The binder covered a patch of bacterial translation initiation factor IF-1 where several strands met their adjoining loops. Hydrophobic side chains made up much of this surface, with polar and acidic ones alongside.

Target sequence: MSKKDVIRARGEVTEVLPDSMYRVKLDNDHDALCVASGRMRKNFIRVVVGDRVVVEFSPYDLTRGRIVYRET

Starting binder sequence: SEETVDRLFREIMQVMKHEPPLRVQARRVKRLLERAQRLLREADPRDRRLMRLFKKAIAYLGFAIQVSEQMLANQ

Co-folded model of the target and the binder:
Amino acid sequence: MSKKDVIRARGEVTEVLPDSMYRVKLDNDHDALCVASGRMRKNFIRVVVGDRVVVEFSPYDLTRGRIVYRET
Amino acid sequence: SEETVDRLFREIMQVMKHEPPLRVQARRVKRLLERAQRLLREADPRDRRLMRLFKKAIAYLGFAIQVSEQMLANQ
């Protein structure tokens, strides 16, 4: 998937799950199952409930996303 | 009616398969969103499971519209 086809959306982490998985409620109320990006895991960036995050989606699967950035 | 609600959710499931891709389905997604919003207004608010299902469908369809618009803008 190229960078041109990546969809970015903002949301809040609602649940921390095993294996670096998270539930995120996007600002438009859509719920997605998300994984922390490899970069975030390698840099030991911890994500907790209530964090605001930027999530990337493939336009071919809007139910699963990848957290690429923690805003606050 | 129950048949109208069942038909709506079947069409939403088809959109979720992305067949055809969302950029080609933009008008269909918008029509589905309008139908879902109308049915939510008409539904019995005491049926909490149905209300939650409508709200989740509306959120998904709204995000799908956002995505389809972004894809068209990149052409």

All structures and binding effects described here were predicted by computation, and none was measured at the bench.

On the target, the strands supplied I7, A9, L26, D29, H30 and F57, and the loops supplied N28 and the stretch from P59 to T63. The binder, a three-helix protein of 75 residues, faced them mainly with A59, Y60, F63, V67, Q70 and M71 of helix 3, while its H18, P21 and L22 met the target's P59 loop. Both chains had a Y60, so watch which is meant. Each variant was built on and compared with the baseline, the best design up to that point.

## Variant 1: I65→L + M71→R

It seemed that I65→L + M71→R, placed in the starting design, was inconsequential for predicted binding. On helix 3, neither residue at position 65 made steady target contact. R71 kept methionine's packing against target P59 and added a salt bridge to D5, but binder H18 and L22 lost their contacts, perhaps offsetting that gain. Neither mutation was kept.

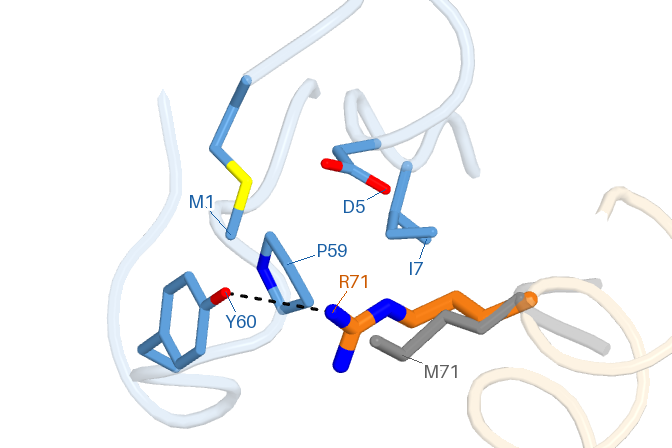
M71→R near target D5, I7 and P59, with the old side chain gray, the new one orange and target residues blue. The close-ups each come from a single predicted structure, whose polar contacts are dashed; the text counts only contacts that most of the models share.

## Variant 2: Q70→F

Against the target, the Q70→F variant was predicted to perform far worse than the baseline. Binder Q70 had rested against target I7, and with phenylalanine the binder could not be placed reliably. A hydrophobic neighbor might seem to invite a ring, but there may have been room only for a slimmer, more flexible side chain.

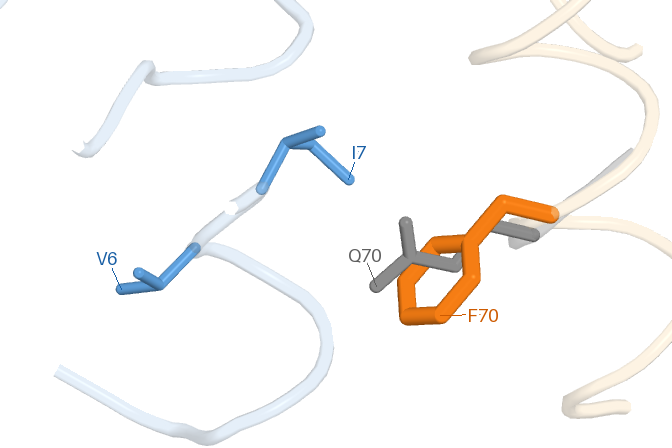
Q70→F beside target V6 and I7.

## Variant 3: L22→V + A64→I

Think of L22→V + A64→I as a downgrade to modelled binding. L22 on helix 2 had packed against target L62, which A64 on helix 3 only grazed. No dependable complex emerged. Shortening one side chain may have lost packing, or enlarging the other may have caused crowding.

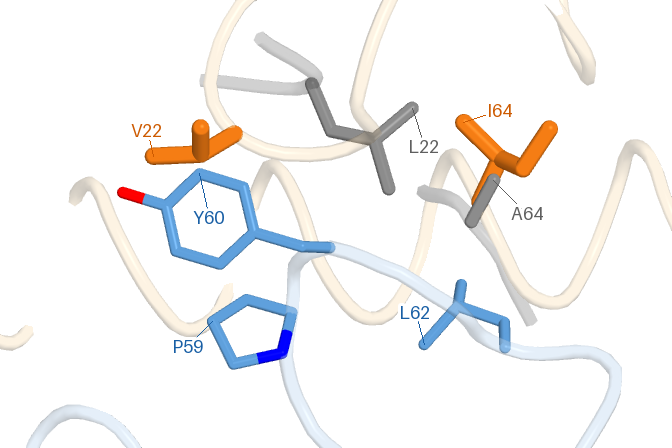
L22→V + A64→I with target P59, Y60 and L62.

## Variant 4: V67→L

V67→L in the binder produced far looser predicted binding than the baseline. The valine had nestled among target I7, P59 and L62, whereas leucine left the binding arrangement uncertain. Both are hydrophobic, so the likely issue was shape: leucine reaches farther and branches at a different carbon.

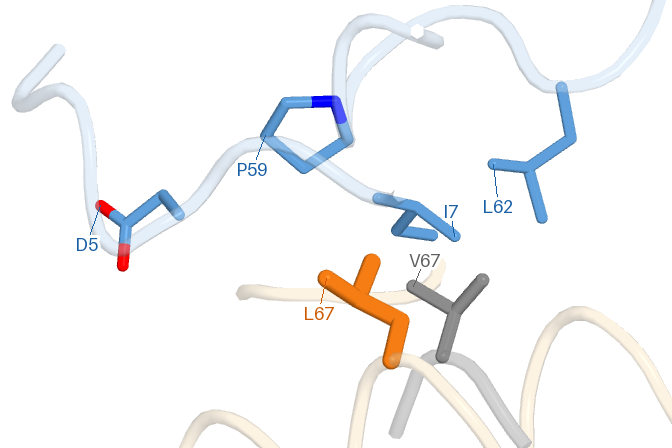
V67→L among target I7, P59 and L62.

## Variant 5: I65→L

I65→L alone left the binder's computed hold on the target about as it was. Neither side chain engaged the target consistently from this helix 3 position, and the starting design remained the baseline.

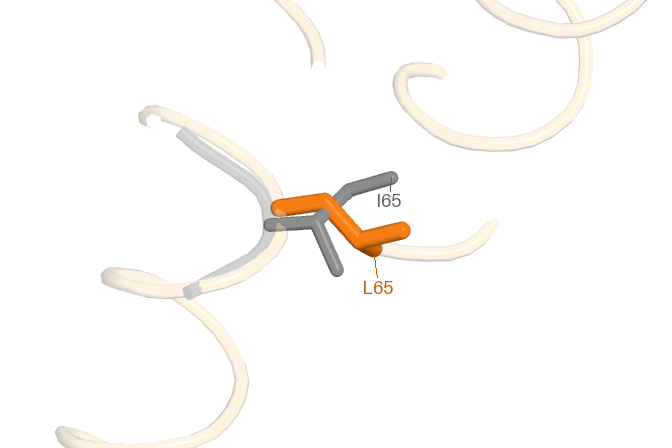
I65→L, with no target residue near enough to draw.

## Variant 6: F63→W + Q70→W

F63→W + Q70→W appeared strongly unfavorable to predicted binding. Binder F63 had sat at the heart of the site, against target I7, A9, L26, H30, F57 and L62, with Q70 also touching I7. The variant had no trustworthy placement. Either tryptophan could have been too bulky, and the pairing hid their separate effects.

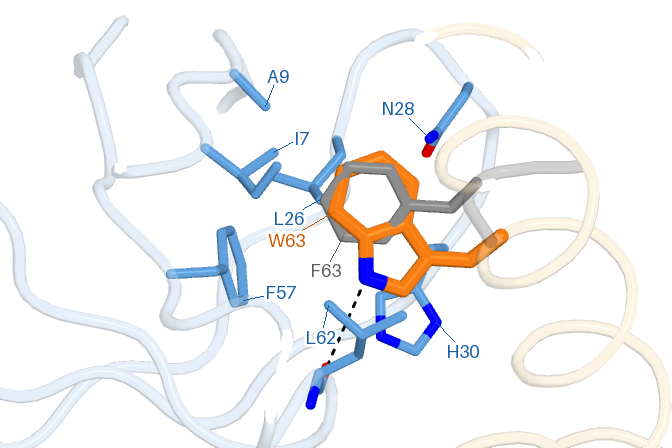
F63→W amid target I7, L26, H30, F57 and L62.

## Variant 7: G62→Y

The G62→Y variant performed worse against the target than the baseline in the predictions. Binder G62, on helix 3, had no lasting target contact, and the tyrosine version gave no reliable structure of the complex. The contacts did not explain the loss, though a large ring beside the binding face might have got in the way.

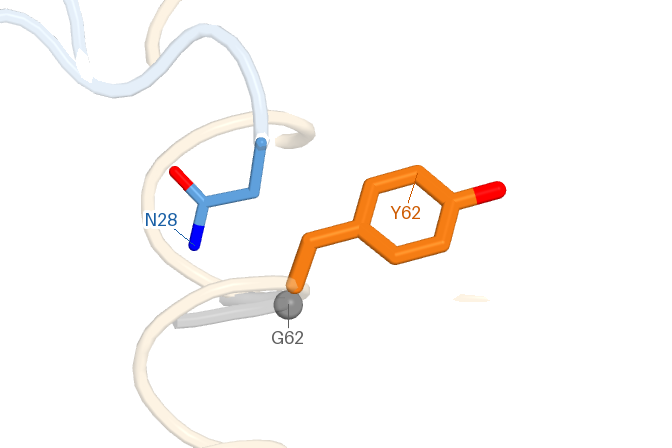
G62→Y near target N28.

## Variant 8: I12→G + M71→R

Think of I12→G + M71→R as a large upgrade to predicted binding, and the pair entered the baseline. Position 12 on helix 1 had no steady target contact before or after. Where M71 had touched only target P59, R71 lay against D5, I7 and P59 and formed a salt bridge with D5. Arginine suits such a spot, offering a long hydrocarbon stem and a positive tip.

The binder also shifted on the target. Its H18 and L22 lost their contacts, its E19 met target Y60, and its own Y60 reached target T63. Since M71→R had brought no net gain in variant 1, glycine may have helped the binder settle differently, but neither mutation was tested alone.

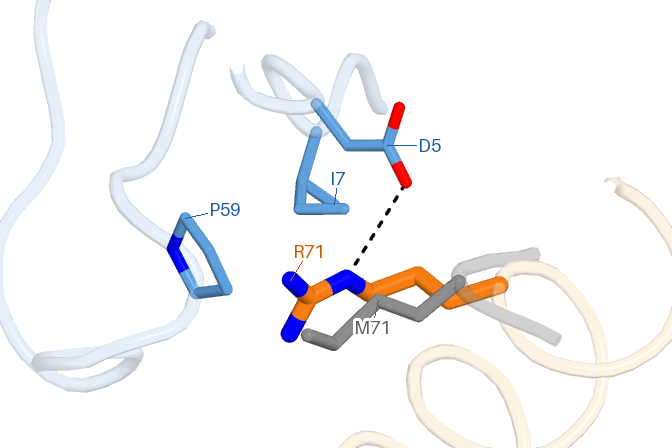
M71→R with target D5, I7 and P59.

## Variant 9: E42→R + Y60→F

Compared with the new baseline, E42→R + Y60→F in the binder produced looser modelled binding. Position 42 on helix 2 stayed out of the interface. Binder Y60 had contacted target H30, L62 and T63, and phenylalanine, lacking the hydroxyl, lost L62. That was a plausible cause, although the charge reversal could have contributed.

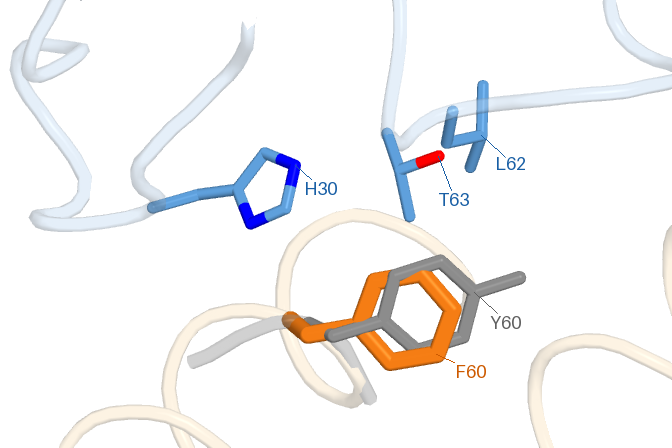
Binder Y60→F against target H30, L62 and T63.

## Variant 10: F63→Y + R71→Q

F63→Y + R71→Q left the binder's predicted hold far looser than the baseline's. No convincing bound structure remained to inspect. Tyrosine would have brought a hydroxyl into the largely nonpolar pocket around target L26, F57 and L62, while neutral glutamine could not have kept arginine's salt bridge to target D5. Either might have hurt.

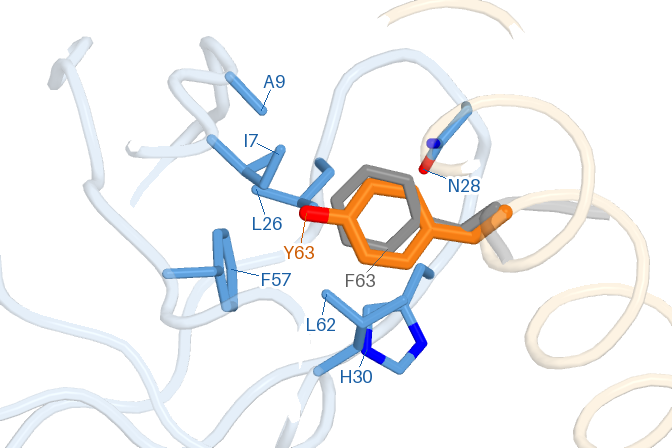
F63→Y laid onto the earlier design's pose, with target L26, N28, H30, F57 and L62.

## Variant 11: L40→H

It seemed that L40→H made little difference to computed binding. Neither residue at this helix 2 position held a contact with the target. Elsewhere, binder A59 picked up packing against target H30, without evident benefit, and the mutation was not carried forward.

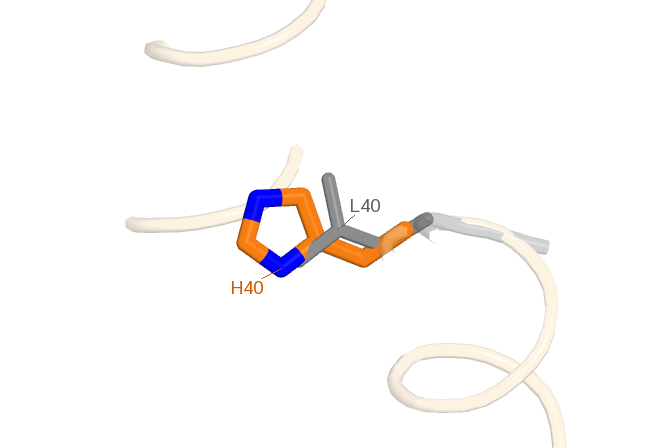
L40→H, with no target residue within drawing range.

## Variant 12: A57→L + Y60→F

Against the target, the A57→L + Y60→F variant was expected to perform worse than the baseline. Binder position 57 on helix 3 remained without a steady partner, and F60 again lost target L62. Binder A59 gained packing on target H30 and binder Q66 a hydrogen bond to target N28, but these did not compensate. Two losses sharing Y60→F suggested a preference for tyrosine, without isolating it.

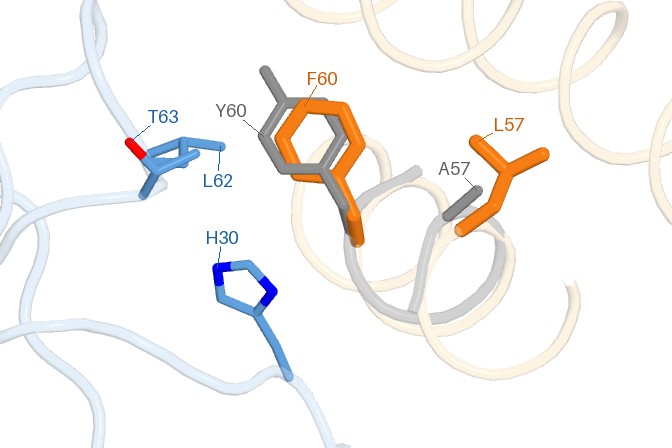
Binder A57→L + Y60→F with target H30, L62 and T63.

## Variant 13: I65→L

Think of I65→L, in this baseline, as an upgrade to predicted binding, and it was kept. Binder L65 still made no steady target contact. Binder A59 gained packing against target H30, but that had also happened in variants 11 and 12, so it was not a sufficient explanation. The same mutation had been neutral in variant 5, which suggested an indirect effect that depended on the changes from variant 8.

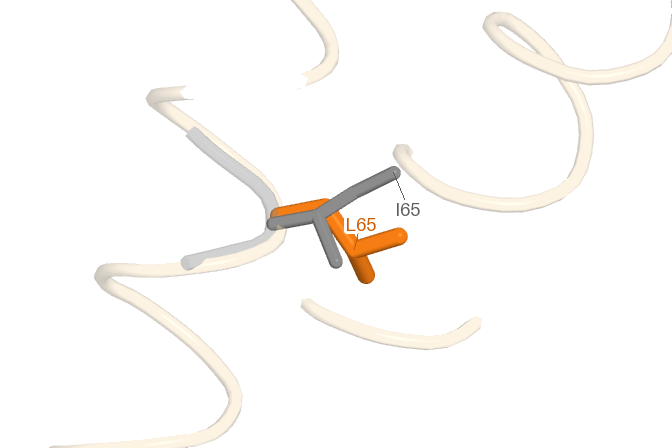
I65→L, with no target residue close enough to appear.

## Variant 14: M16→I + P21→D

M16→I + P21→D produced tighter computed binding than the baseline, and both were carried forward. On helix 1, M16 had only brushed target P59, Y60 and L62, whereas I16 packed against that Y60 and L62. Binder loop position 21 had no stable contact in either form, and binder E19 let go of target Y60. The compact, branched isoleucine plausibly fitted the target loop better, though the credit belonged to the pair.

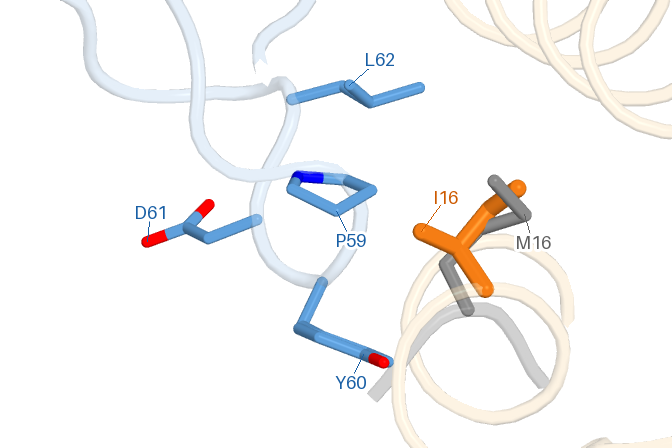
M16→I beside target P59, Y60, D61 and L62.

## Variant 15: F63→Y

F63→Y by itself left the binder's modelled grip far looser than the baseline's. The phenylalanine had been surrounded by target A9, L26, N28, H30, F57 and L62, and with tyrosine the binder's position became uncertain. Here the difference was a single hydroxyl, which probably lacked either space or a hydrogen-bonding partner in the pocket.

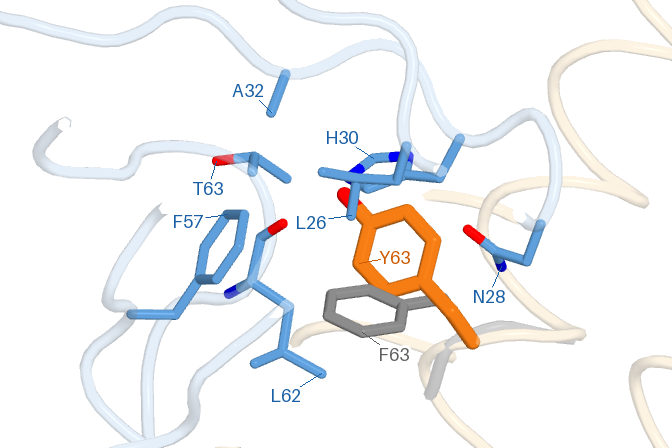
F63→Y superimposed on the earlier design's pose, among target L26, H30, F57 and L62.

## Variant 16: E69→R

E69→R, placed in the baseline, seemed inconsequential for predicted binding. Although it lay on helix 3, position 69 engaged the target with neither charge, which may be why the reversal was tolerated. The baseline kept its glutamate.

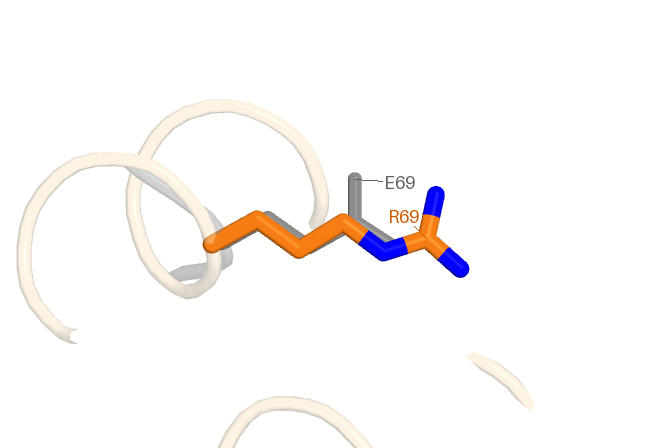
E69→R, with no target residue near enough to show.

## Variant 17: T4→I + A59→G

The T4→I + A59→G variant was predicted to perform on par with the baseline, and was not adopted. Position 4 on helix 1 stayed clear of the interface. Binder A59 had packed against target D29 and H30 and made a backbone hydrogen bond to N28, whereas glycine only skimmed them. Those contacts apparently mattered little, unless T4→I masked their loss.

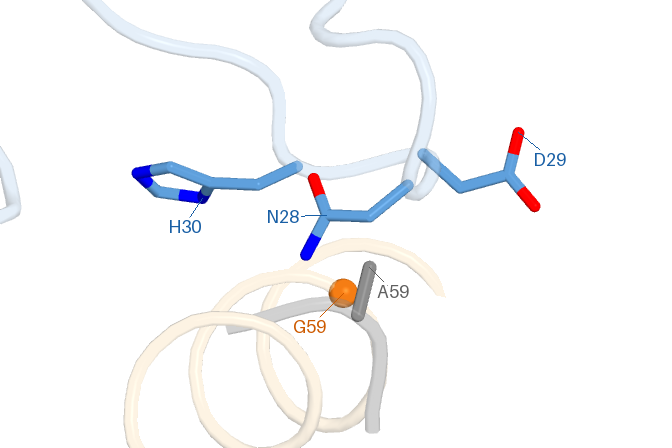
A59→G next to target N28, D29 and H30.

## Variant 18: I16→L + F63→M

Think of I16→L + F63→M as a severe downgrade to expected binding. Binder I16 had leaned on target Y60 and L62 while F63 filled the central pocket, and their replacements yielded no credible complex. Flexible methionine may have been a poor substitute for a flat ring, but leucine's different branching could also have cost something.

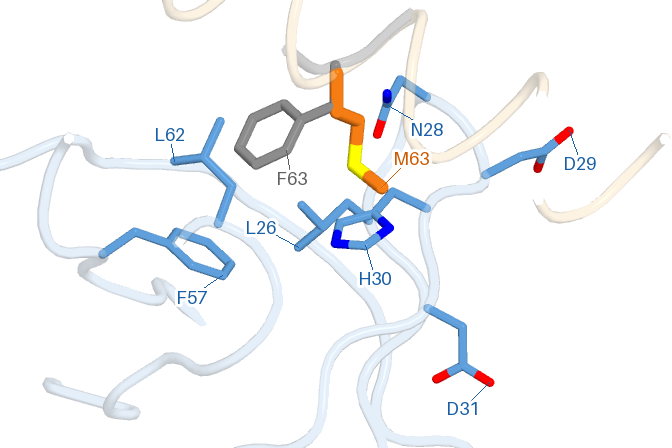
F63→M overlaid on the earlier design's pose, with target L26, H30, F57 and L62.

## The final design and what the target favored

The best design was variant 14, carrying I12→G + M16→I + P21→D + I65→L + M71→R. It was predicted to bind far better than the start, with a confidently modelled interface.

Final binder sequence: SEETVDRLFREGMQVIKHEPDLRVQARRVKRLLERAQRLLREADPRDRRLMRLFKKAIAYLGFALQVSEQRLANQ

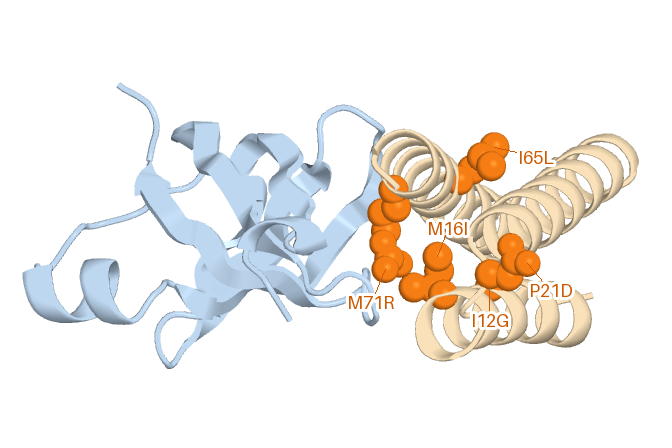
The whole final complex, with the target pale blue, the binder pale orange and side chains that differ from the start as orange spheres.

The predictions favored a closely fitted, mostly hydrophobic face on helix 3. At its center was phenylalanine at binder position 63, among target A9, L26, N28, H30, F57 and L62. Flanking it were a small branched valine at 67, against target I7 and L62, and tyrosine at 60, apparently preferred to phenylalanine, against target H30, L62 and T63. Binder A59 added contacts that seemed dispensable.

At the margins, the favored design had a long arginine at 71, lying on target I7 and P59, although its earlier salt bridge was absent from the final model. From helix 1, a branched isoleucine at 16 met target Y60 and L62, and M13 met target T63. R71 and I16 each arrived with a second mutation, so their individual worth remained uncertain. Binder G12, D21 and L65 also belonged to the favored combination, despite making no steady target contact.

The predictions argued against replacing binder F63, since every variant that did so fared far worse. They also disfavored lengthening V67 to leucine and putting aromatic rings at binder positions 62 or 70. On this surface, they rewarded side chains of the appropriate shape over added hydrophobic bulk.